Mutating an antibody Fv against a DUF2498 domain-containing protein

The target, a DUF2498 domain-containing protein from Alteromonadales: MTNEKQTITSADLIVVANAQLPEHEDFIEGVKVESVAEQHGVITFKGESFLDGNGLPTAKSMIAFNLYKWLCHHLSSKYTLVD

The starting Fv (numbered sequentially per chain, with H: for heavy, L: for light and target residues unprefixed): VH: EVQLVESGGGLVQPGGSLRLSCAASGFTLSSFDMNWVRQAPGKGLEWVGEIMRARPEGTTHYAESVKGRFTISRDDSKNSLYLQMNSLKTEDTAVYYCARLNTLRREGGKFKLYPAPWGQGTTVTVSS VL: DIVMTQTPLSLSVTPGQPASISCKSSQSLSKIVVQSFPNWVLQKPGQSPQRLIYEASKHDSGVPDRFSGSGSGTDFTLKISRVEAEDVGVYYCMQHGLDPTFGQGTKLEIK

A model of the two together, with the target as the first chain:
Amino acid sequence: MTNEKQTITSADLIVVANAQLPEHEDFIEGVKVESVAEQHGVITFKGESFLDGNGLPTAKSMIAFNLYKWLCHHLSSKYTLVD
Amino acid sequence: EVQLVESGGGLVQPGGSLRLSCAASGFTLSSFDMNWVRQAPGKGLEWVGEIMRARPEGTTHYAESVKGRFTISRDDSKNSLYLQMNSLKTEDTAVYYCARLNTLRREGGKFKLYPAPWGQGTTVTVSS
Amino acid sequence: DIVMTQTPLSLSVTPGQPASISCKSSQSLSKIVVQSFPNWVLQKPGQSPQRLIYEASKHDSGVPDRFSGSGSGTDFTLKISRVEAEDVGVYYCMQHGLDPTFGQGTKLEIK
């Protein structure tokens, strides 16, 4: 059985996502969602990656990736984009 | 010392059910995302599912091959992870591991990489 | 799903010689739903898997410096500069962007 997802604009979902990020215990100042997109019912959240000068992940990168993964799981079941 | 110990494997008929347990020691289980991974005889590793750390919310998600049939849960009072397997199929025959795969945490403004233990595994055989 | 393809699937190496294992993803790991850099996992004979490399190139605790990981995008490599008897086992690469997927494994043996 499929529940209807709530429709939302990209701009409003960015606001929702950024308001929820500090609820995660691993949240770091500077992690911010800058864009969202939807493909096949899965919403991606993109923002600062904190890669070093060689394009390699730092500890901050790993935390940011985990936060974006959490947002993807948490919000894709609840929302769908209208724009 | 951190440890994960699986139990509850055994022989079950197709269509049957089985519940696996994973007891954690040396760390608080609910503070980490936890995973089930399986290995069919003579085959490689296959991810089964994950339960996210309890804070802010411990959601679960699953590989497509088991979605709707398997359920992951956690009991904080026993520091234990569970895998409820229903509607078992012969292709579910495998050694099942619990594992802590994602171990980078932020604590007190610092980053800490924790150990990534796997249990010893418990064998599930689905056969007539 | 993101498919991780390892080559070779089996490798027989004289002690002291180098080994190299390739892992190629079906999509760029910089462009999937959640960006990731793969881990490398070793399963020694009769043992549970253990993490060796995380985030493509970083060593887990206690991992000897003869192991090195590299790569980005679709192409990743694990190198062992001088293989020792204790290195035998099956090596898996693993992407962990959204839903983890493992390569098929590379069995390393001493000849």

All structures and binding outcomes here were computed, not measured.

Swapping in H:Glu50Gln + L:Val34Trp gave a weaker predicted binder than the start. Neutral glutamine could not keep the salt bridge to Lys69, and the tryptophan packed on Thr44 and Tyr68 where valine had met Phe65 and Tyr68. Either change could have been responsible.

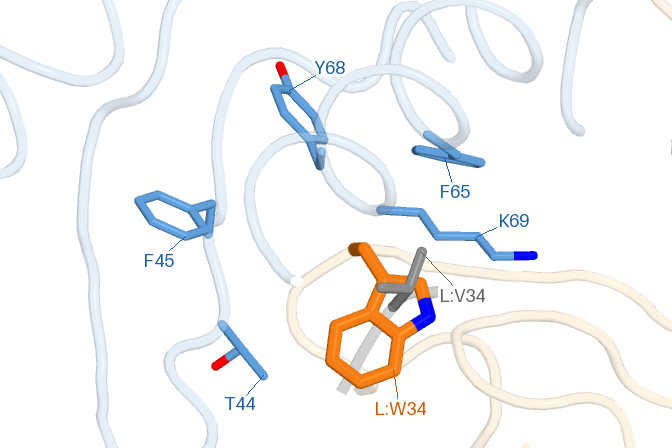
L:Val34Trp near Thr44, Phe65 and Tyr68, with the old side chain gray, the new one orange and target residues blue. These views use one predicted model apiece and draw its polar contacts as dashes; the text follows the consensus of the predictions, so the two can differ.

With H:Glu57Met + H:Arg105Thr + L:Tyr54Met + L:Gly97Ala, predicted binding suffered. H:Arg105 had formed salt bridges with the acidic loop residues Glu25 and Asp26, whereas threonine only hydrogen-bonded to Asp26. L:Met54 also lost the tyrosine's packing against Met62.

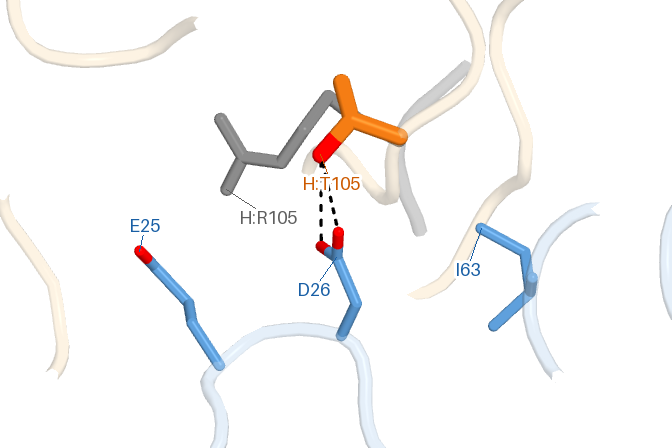
H:Arg105Thr beside Glu25, Asp26 and Ile63.

According to the model, H:Arg53Lys + H:Pro56Arg + H:Arg106Lys + H:Ala116Gly sharply decreased binding. The original arginines had engaged the loop from His24 to Ile28, and the proline had rested on His24 and Trp70. The variant could not be placed reliably, so its contacts offered no explanation.

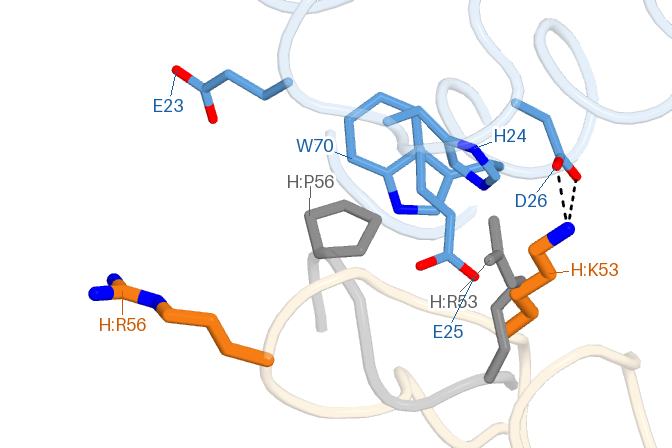
H:Arg53Lys + H:Pro56Arg with His24, Glu25, Asp26 and Trp70.

The H:Arg55Ile + H:Leu104Asp + H:Arg106Asn + L:Gly97Arg variant, modelled with the target, seemed a far weaker binder and had no trustworthy pose. It removed arginines facing Glu25 and Asp26 and put a carboxylate where leucine had touched nonpolar Ala59, Met62 and Ile63, all plausible penalties.

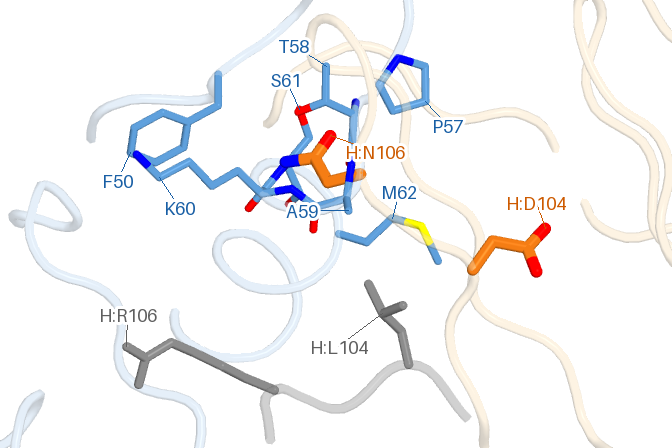
H:Arg106Asn + H:Leu104Asp laid onto the earlier pose, with Pro57, Ala59 and Met62.

H:Glu57Ala + H:Arg105Tyr + L:Phe37Trp + L:Tyr54Trp seemed to hurt predicted binding. H:Tyr105 gave up the salt bridges to Glu25 and Asp26. The bigger light-chain rings actually packed less: L:Trp37 kept Pro57 but lost Leu51 and Phe65, and L:Trp54 left Met62.

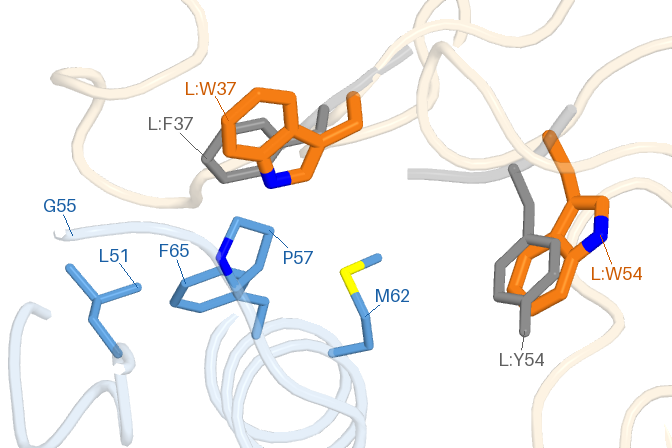
L:Phe37Trp + L:Tyr54Trp near Leu51, Pro57, Met62 and Phe65.

Introducing H:Glu50Asp + H:Arg106Leu + L:Tyr54Lys + L:Gly97Met left a much weaker predicted binder, whose placement was uncertain. Possibly the shorter aspartate reached Lys69 poorly, or leucine was a poor substitute for arginine beside acidic Asp26.

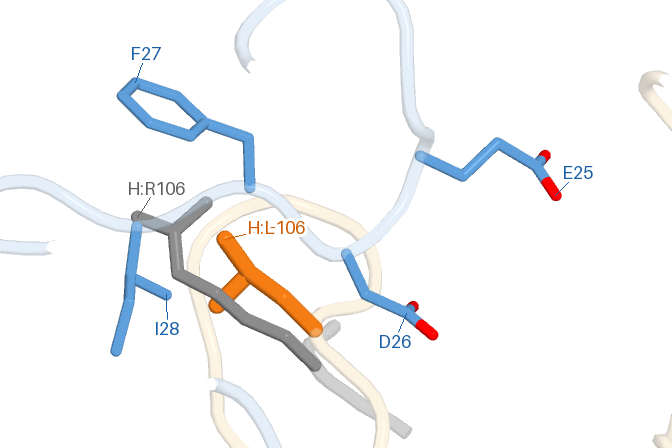
H:Arg106Leu with Asp26, Phe27 and Ile28.

With H:Thr103Ser + H:Leu104Ala, predicted binding improved, and this became the running best. Neither residue at H:103 made steady contact. H:Ala104 gave up Ala59 and Ile63, kept Met62 and gained a backbone hydrogen bond to Asn66, while H:Arg106 reached Ile63 and H:Phe111 reached Met62. A smaller side chain may have let CDR-H3 settle against the helix, though the mutations were not tested separately.

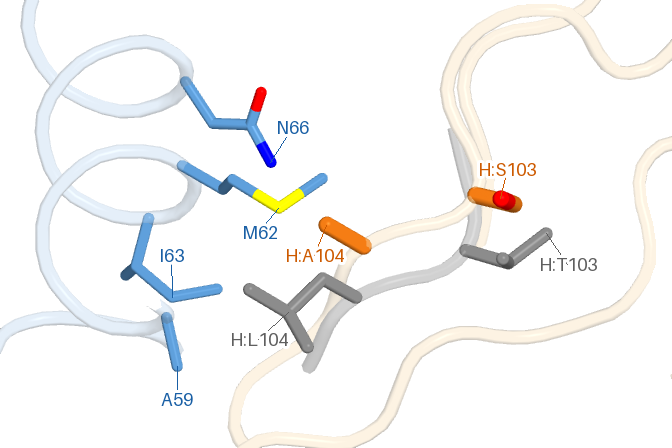
H:Leu104Ala + H:Thr103Ser beside Met62, Ile63 and Asn66.

In the model, H:Pro56His + L:Ile32His + L:Phe37Val + L:Gly97Trp greatly decreased binding relative to the new running best. H:His56 kept the proline's packing and hydrogen-bonded to Glu25, but L:Val37 lost Pro57. L:Trp97 traded glycine's backbone hydrogen bond to Lys69 for packing on Thr44 and Phe65, and H:Met52 left Lys69 and His73, suggesting a disturbed fit along that helix.

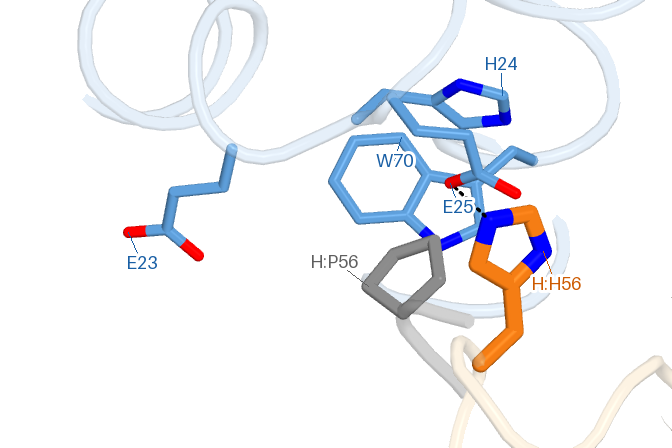
H:Pro56His near His24, Glu25 and Trp70.

Modelled in complex, H:Glu50Leu + H:Pro56Ser + L:Ser30Asp + L:Tyr54Phe looked far weaker. Leucine could not pair with the charge of Lys69, and H:Ser56 held Trp70 but not His24. L:Phe54 still packed on Met62, making it a less likely culprit.

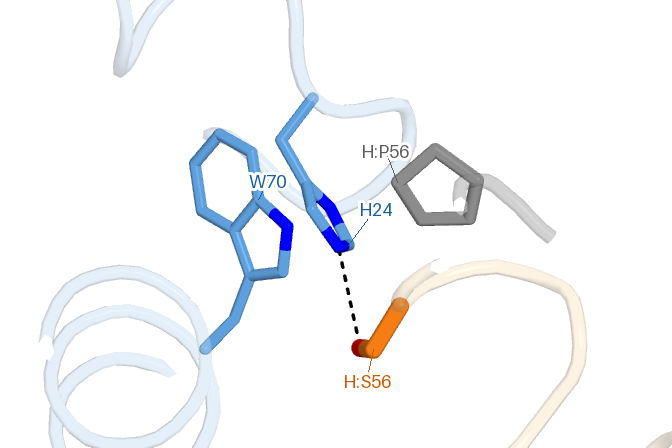
H:Pro56Ser with His24 and Trp70, the old binder laid onto the new pose.

L:Lys31Pro + L:Ile32Phe seemed to matter little for predicted binding and was not kept. Both positions had only grazed the target; now proline packed on Leu51 and phenylalanine on Lys46 and Ser49. Their neighbours gained some contacts and lost others, and the added packing brought no clear benefit.

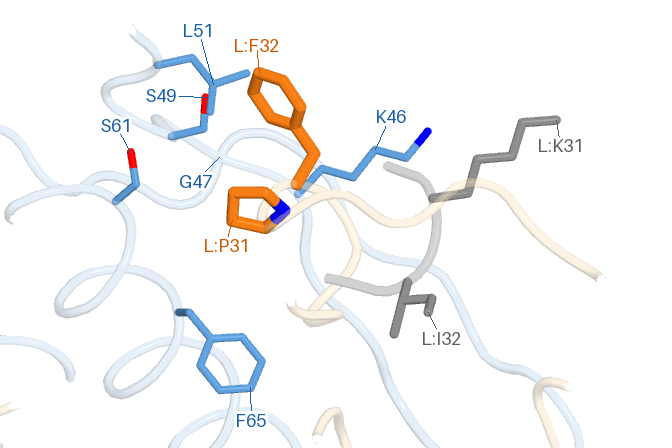
L:Ile32Phe + L:Lys31Pro with Lys46, Ser49 and Leu51, the old binder laid onto the new pose.

Swapping in H:Pro56Arg + L:Val34Gly produced a far weaker predicted binder. Arginine abandoned the proline's seat on His24 and Trp70, and glycine had no side chain to replace valine against Ser49 and Tyr68. Lost packing at either site could have explained the drop.

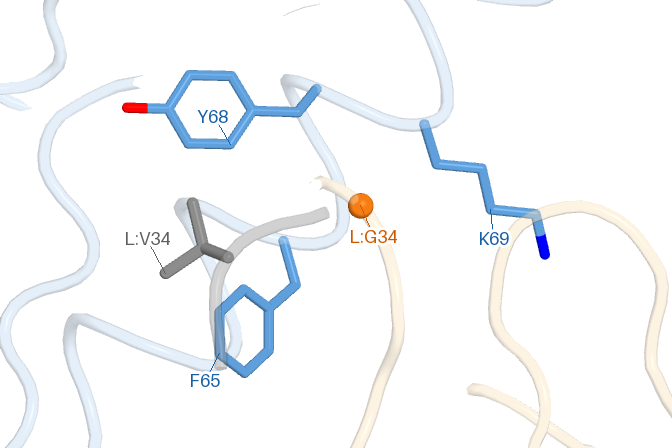
L:Val34Gly with Phe65, Tyr68 and Lys69, the old binder laid onto the new pose.

With H:Asn102Ser + H:Arg105Trp, computed binding suffered badly. The shorter serine lost the hydrogen bond to Asn66, and tryptophan lost the salt bridges to Glu25 and Asp26. As with tyrosine earlier, an aromatic ring apparently could not stand in for the charge.

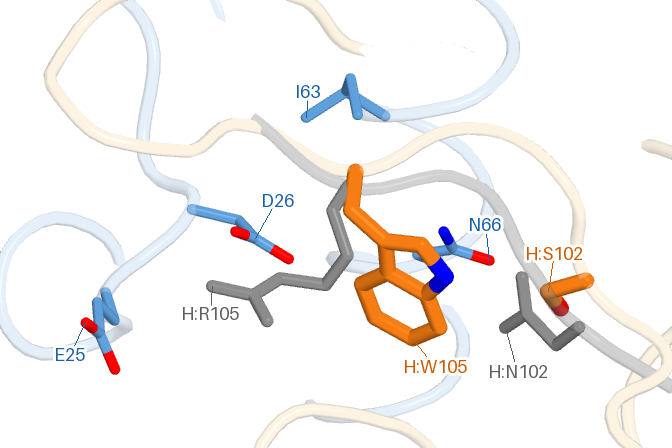
H:Arg105Trp + H:Asn102Ser near Glu25, Asp26 and Asn66.

According to the model, H:Pro56Ile + H:Glu57Ala + H:Arg106Lys + L:Val34Asp decreased binding. H:Ile56 retained His24 and Trp70, and H:Lys106 preserved the arginine's contacts except Ile63. The cost may instead have come from H:Ala57 losing the hydrogen bond to His74, or L:Asp34 leaving Tyr68.

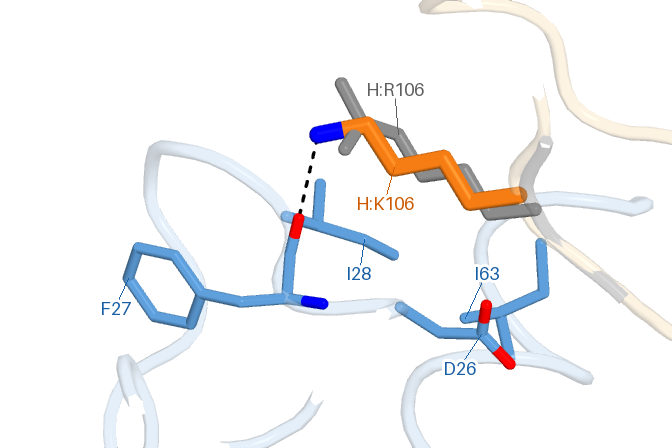
H:Arg106Lys beside Asp26, Phe27, Ile28 and Ile63.

The H:Arg105Phe + H:Leu113Tyr + L:Val33Glu + L:Leu98Trp variant appeared much weaker when modelled. L:Glu33 left Tyr68 and Cys72 for a salt bridge with Lys46, and L:Trp98 exchanged Lys69 and His73 for Val42 and Thr44. These gains apparently did not offset the losses, which included the H:Arg105 salt bridges and the backbone hydrogen bond from H:Arg106 to Asp26.

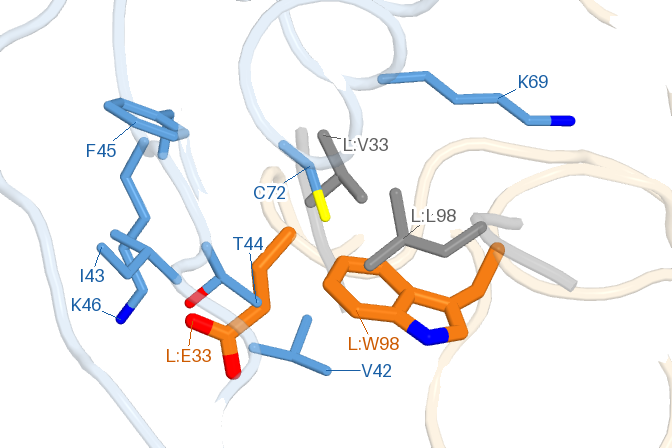
L:Leu98Trp + L:Val33Glu with Val42, Thr44, Lys46 and Cys72.

H:Arg53His + H:Ala104Gln + L:Ser30Trp + L:Lys58Val seemed to harm modelled binding. Histidine stayed on His24 but lacked the arginine's salt bridges to Glu25 and Asp26. Glutamine reached Ile63 but lost the backbone hydrogen bond to Asn66, and the short valine let go of Pro57.

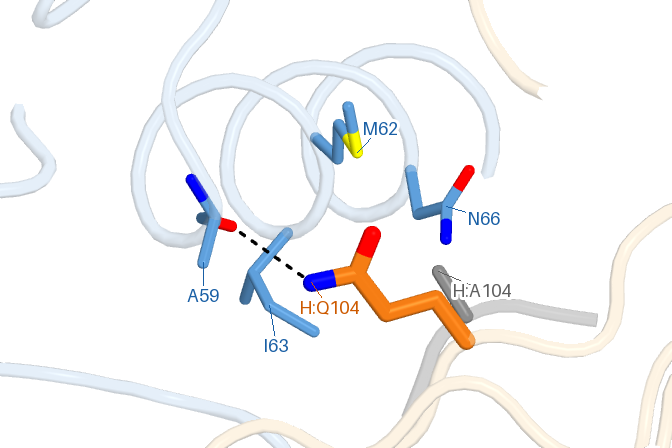
H:Ala104Gln near Met62, Ile63 and Asn66.

Putting in H:Pro56Ile + L:Ile32Phe + L:Val33Leu + L:Pro100Asn gave a stronger predicted binder, which became the running best. L:Phe32 packed on Thr44 and formed a backbone hydrogen bond with it, where isoleucine had only brushed it. L:Leu33 covered Phe65, Tyr68 and Lys69 instead of Tyr68 and Cys72, and L:Ser30 gained a backbone hydrogen bond to Lys46. H:Ile56 matched the proline's contacts and L:Asn100 had no steady partner, so a better-seated CDR-L1 was a plausible cause, although no mutation was isolated.

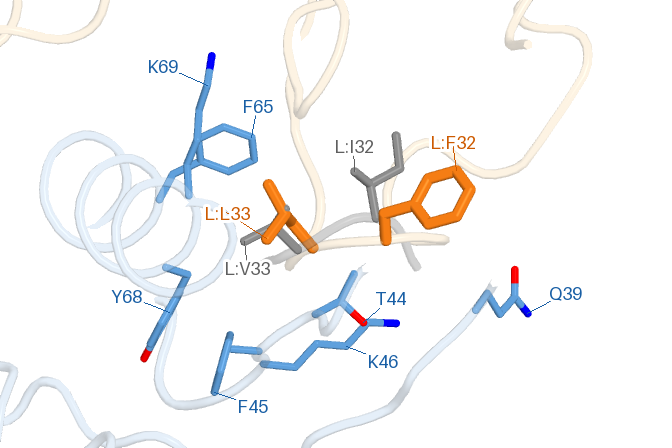
L:Val33Leu + L:Ile32Phe with Thr44, Lys46, Phe65, Tyr68 and Lys69.

With L:Gln35Val + L:His96Leu, predicted binding was essentially unaffected, and the running best stood. Like the residues they replaced, valine skimmed Phe65 and leucine packed on it. Elsewhere, new L:Leu33 packing may have balanced the lost salt bridge between H:Arg105 and Asp26.

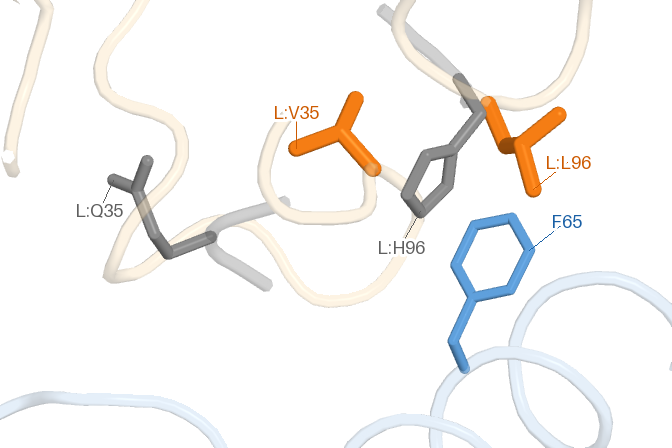
L:His96Leu + L:Gln35Val beside Phe65.

The overall best design carried H:Pro56Ile + H:Thr103Ser + H:Leu104Ala + L:Ile32Phe + L:Val33Leu + L:Pro100Asn. It was predicted to bind far better than the start, with a confidently modelled interface.

Its sequence: VH: EVQLVESGGGLVQPGGSLRLSCAASGFTLSSFDMNWVRQAPGKGLEWVGEIMRARIEGTTHYAESVKGRFTISRDDSKNSLYLQMNSLKTEDTAVYYCARLNSARREGGKFKLYPAPWGQGTTVTVSS VL: DIVMTQTPLSLSVTPGQPASISCKSSQSLSKFLVQSFPNWVLQKPGQSPQRLIYEASKHDSGVPDRFSGSGSGTDFTLKISRVEAEDVGVYYCMQHGLDNTFGQGTKLEIK

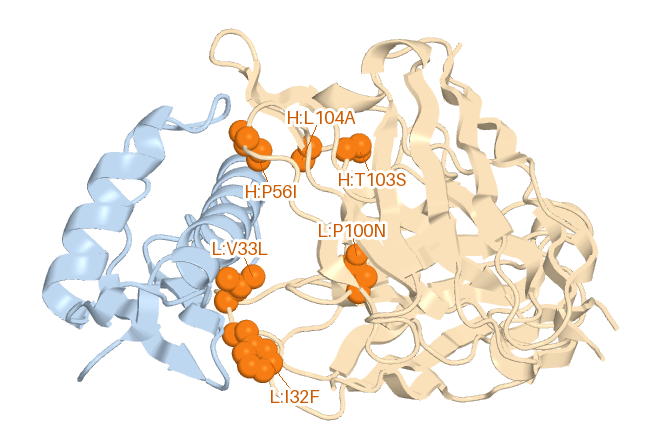
The final complex, with the target pale blue, the binder pale orange and mutated side chains as orange spheres.

Against this target, the predictions favored complementary charges: H:Arg53, H:Arg55, H:Arg105 and H:Arg106 around the Glu25 and Asp26 loop, and H:Glu50 opposite Lys69. Polar H:Asn102, H:His61 and H:Glu57 supplied hydrogen bonds to Asn66, His73 and His74, respectively.

For packing, they favored fit over bulk: a small H:Ala104 and aromatic H:Phe111 and L:Tyr54 at Met62, a nonpolar proline or isoleucine at H:56 against His24 and Trp70, aliphatic L:Leu33 and L:Val34 over Phe65 and Tyr68, L:Phe32 on Thr44, and L:Phe37 on Leu51 and Pro57.

They disfavored every variant that replaced one of those arginines or H:Glu50, enlarged L:Gly97, put a carboxylate at L:33, L:34 or H:104, or introduced tryptophan. Because mutations always came in groups, these position-by-position preferences remained inferences.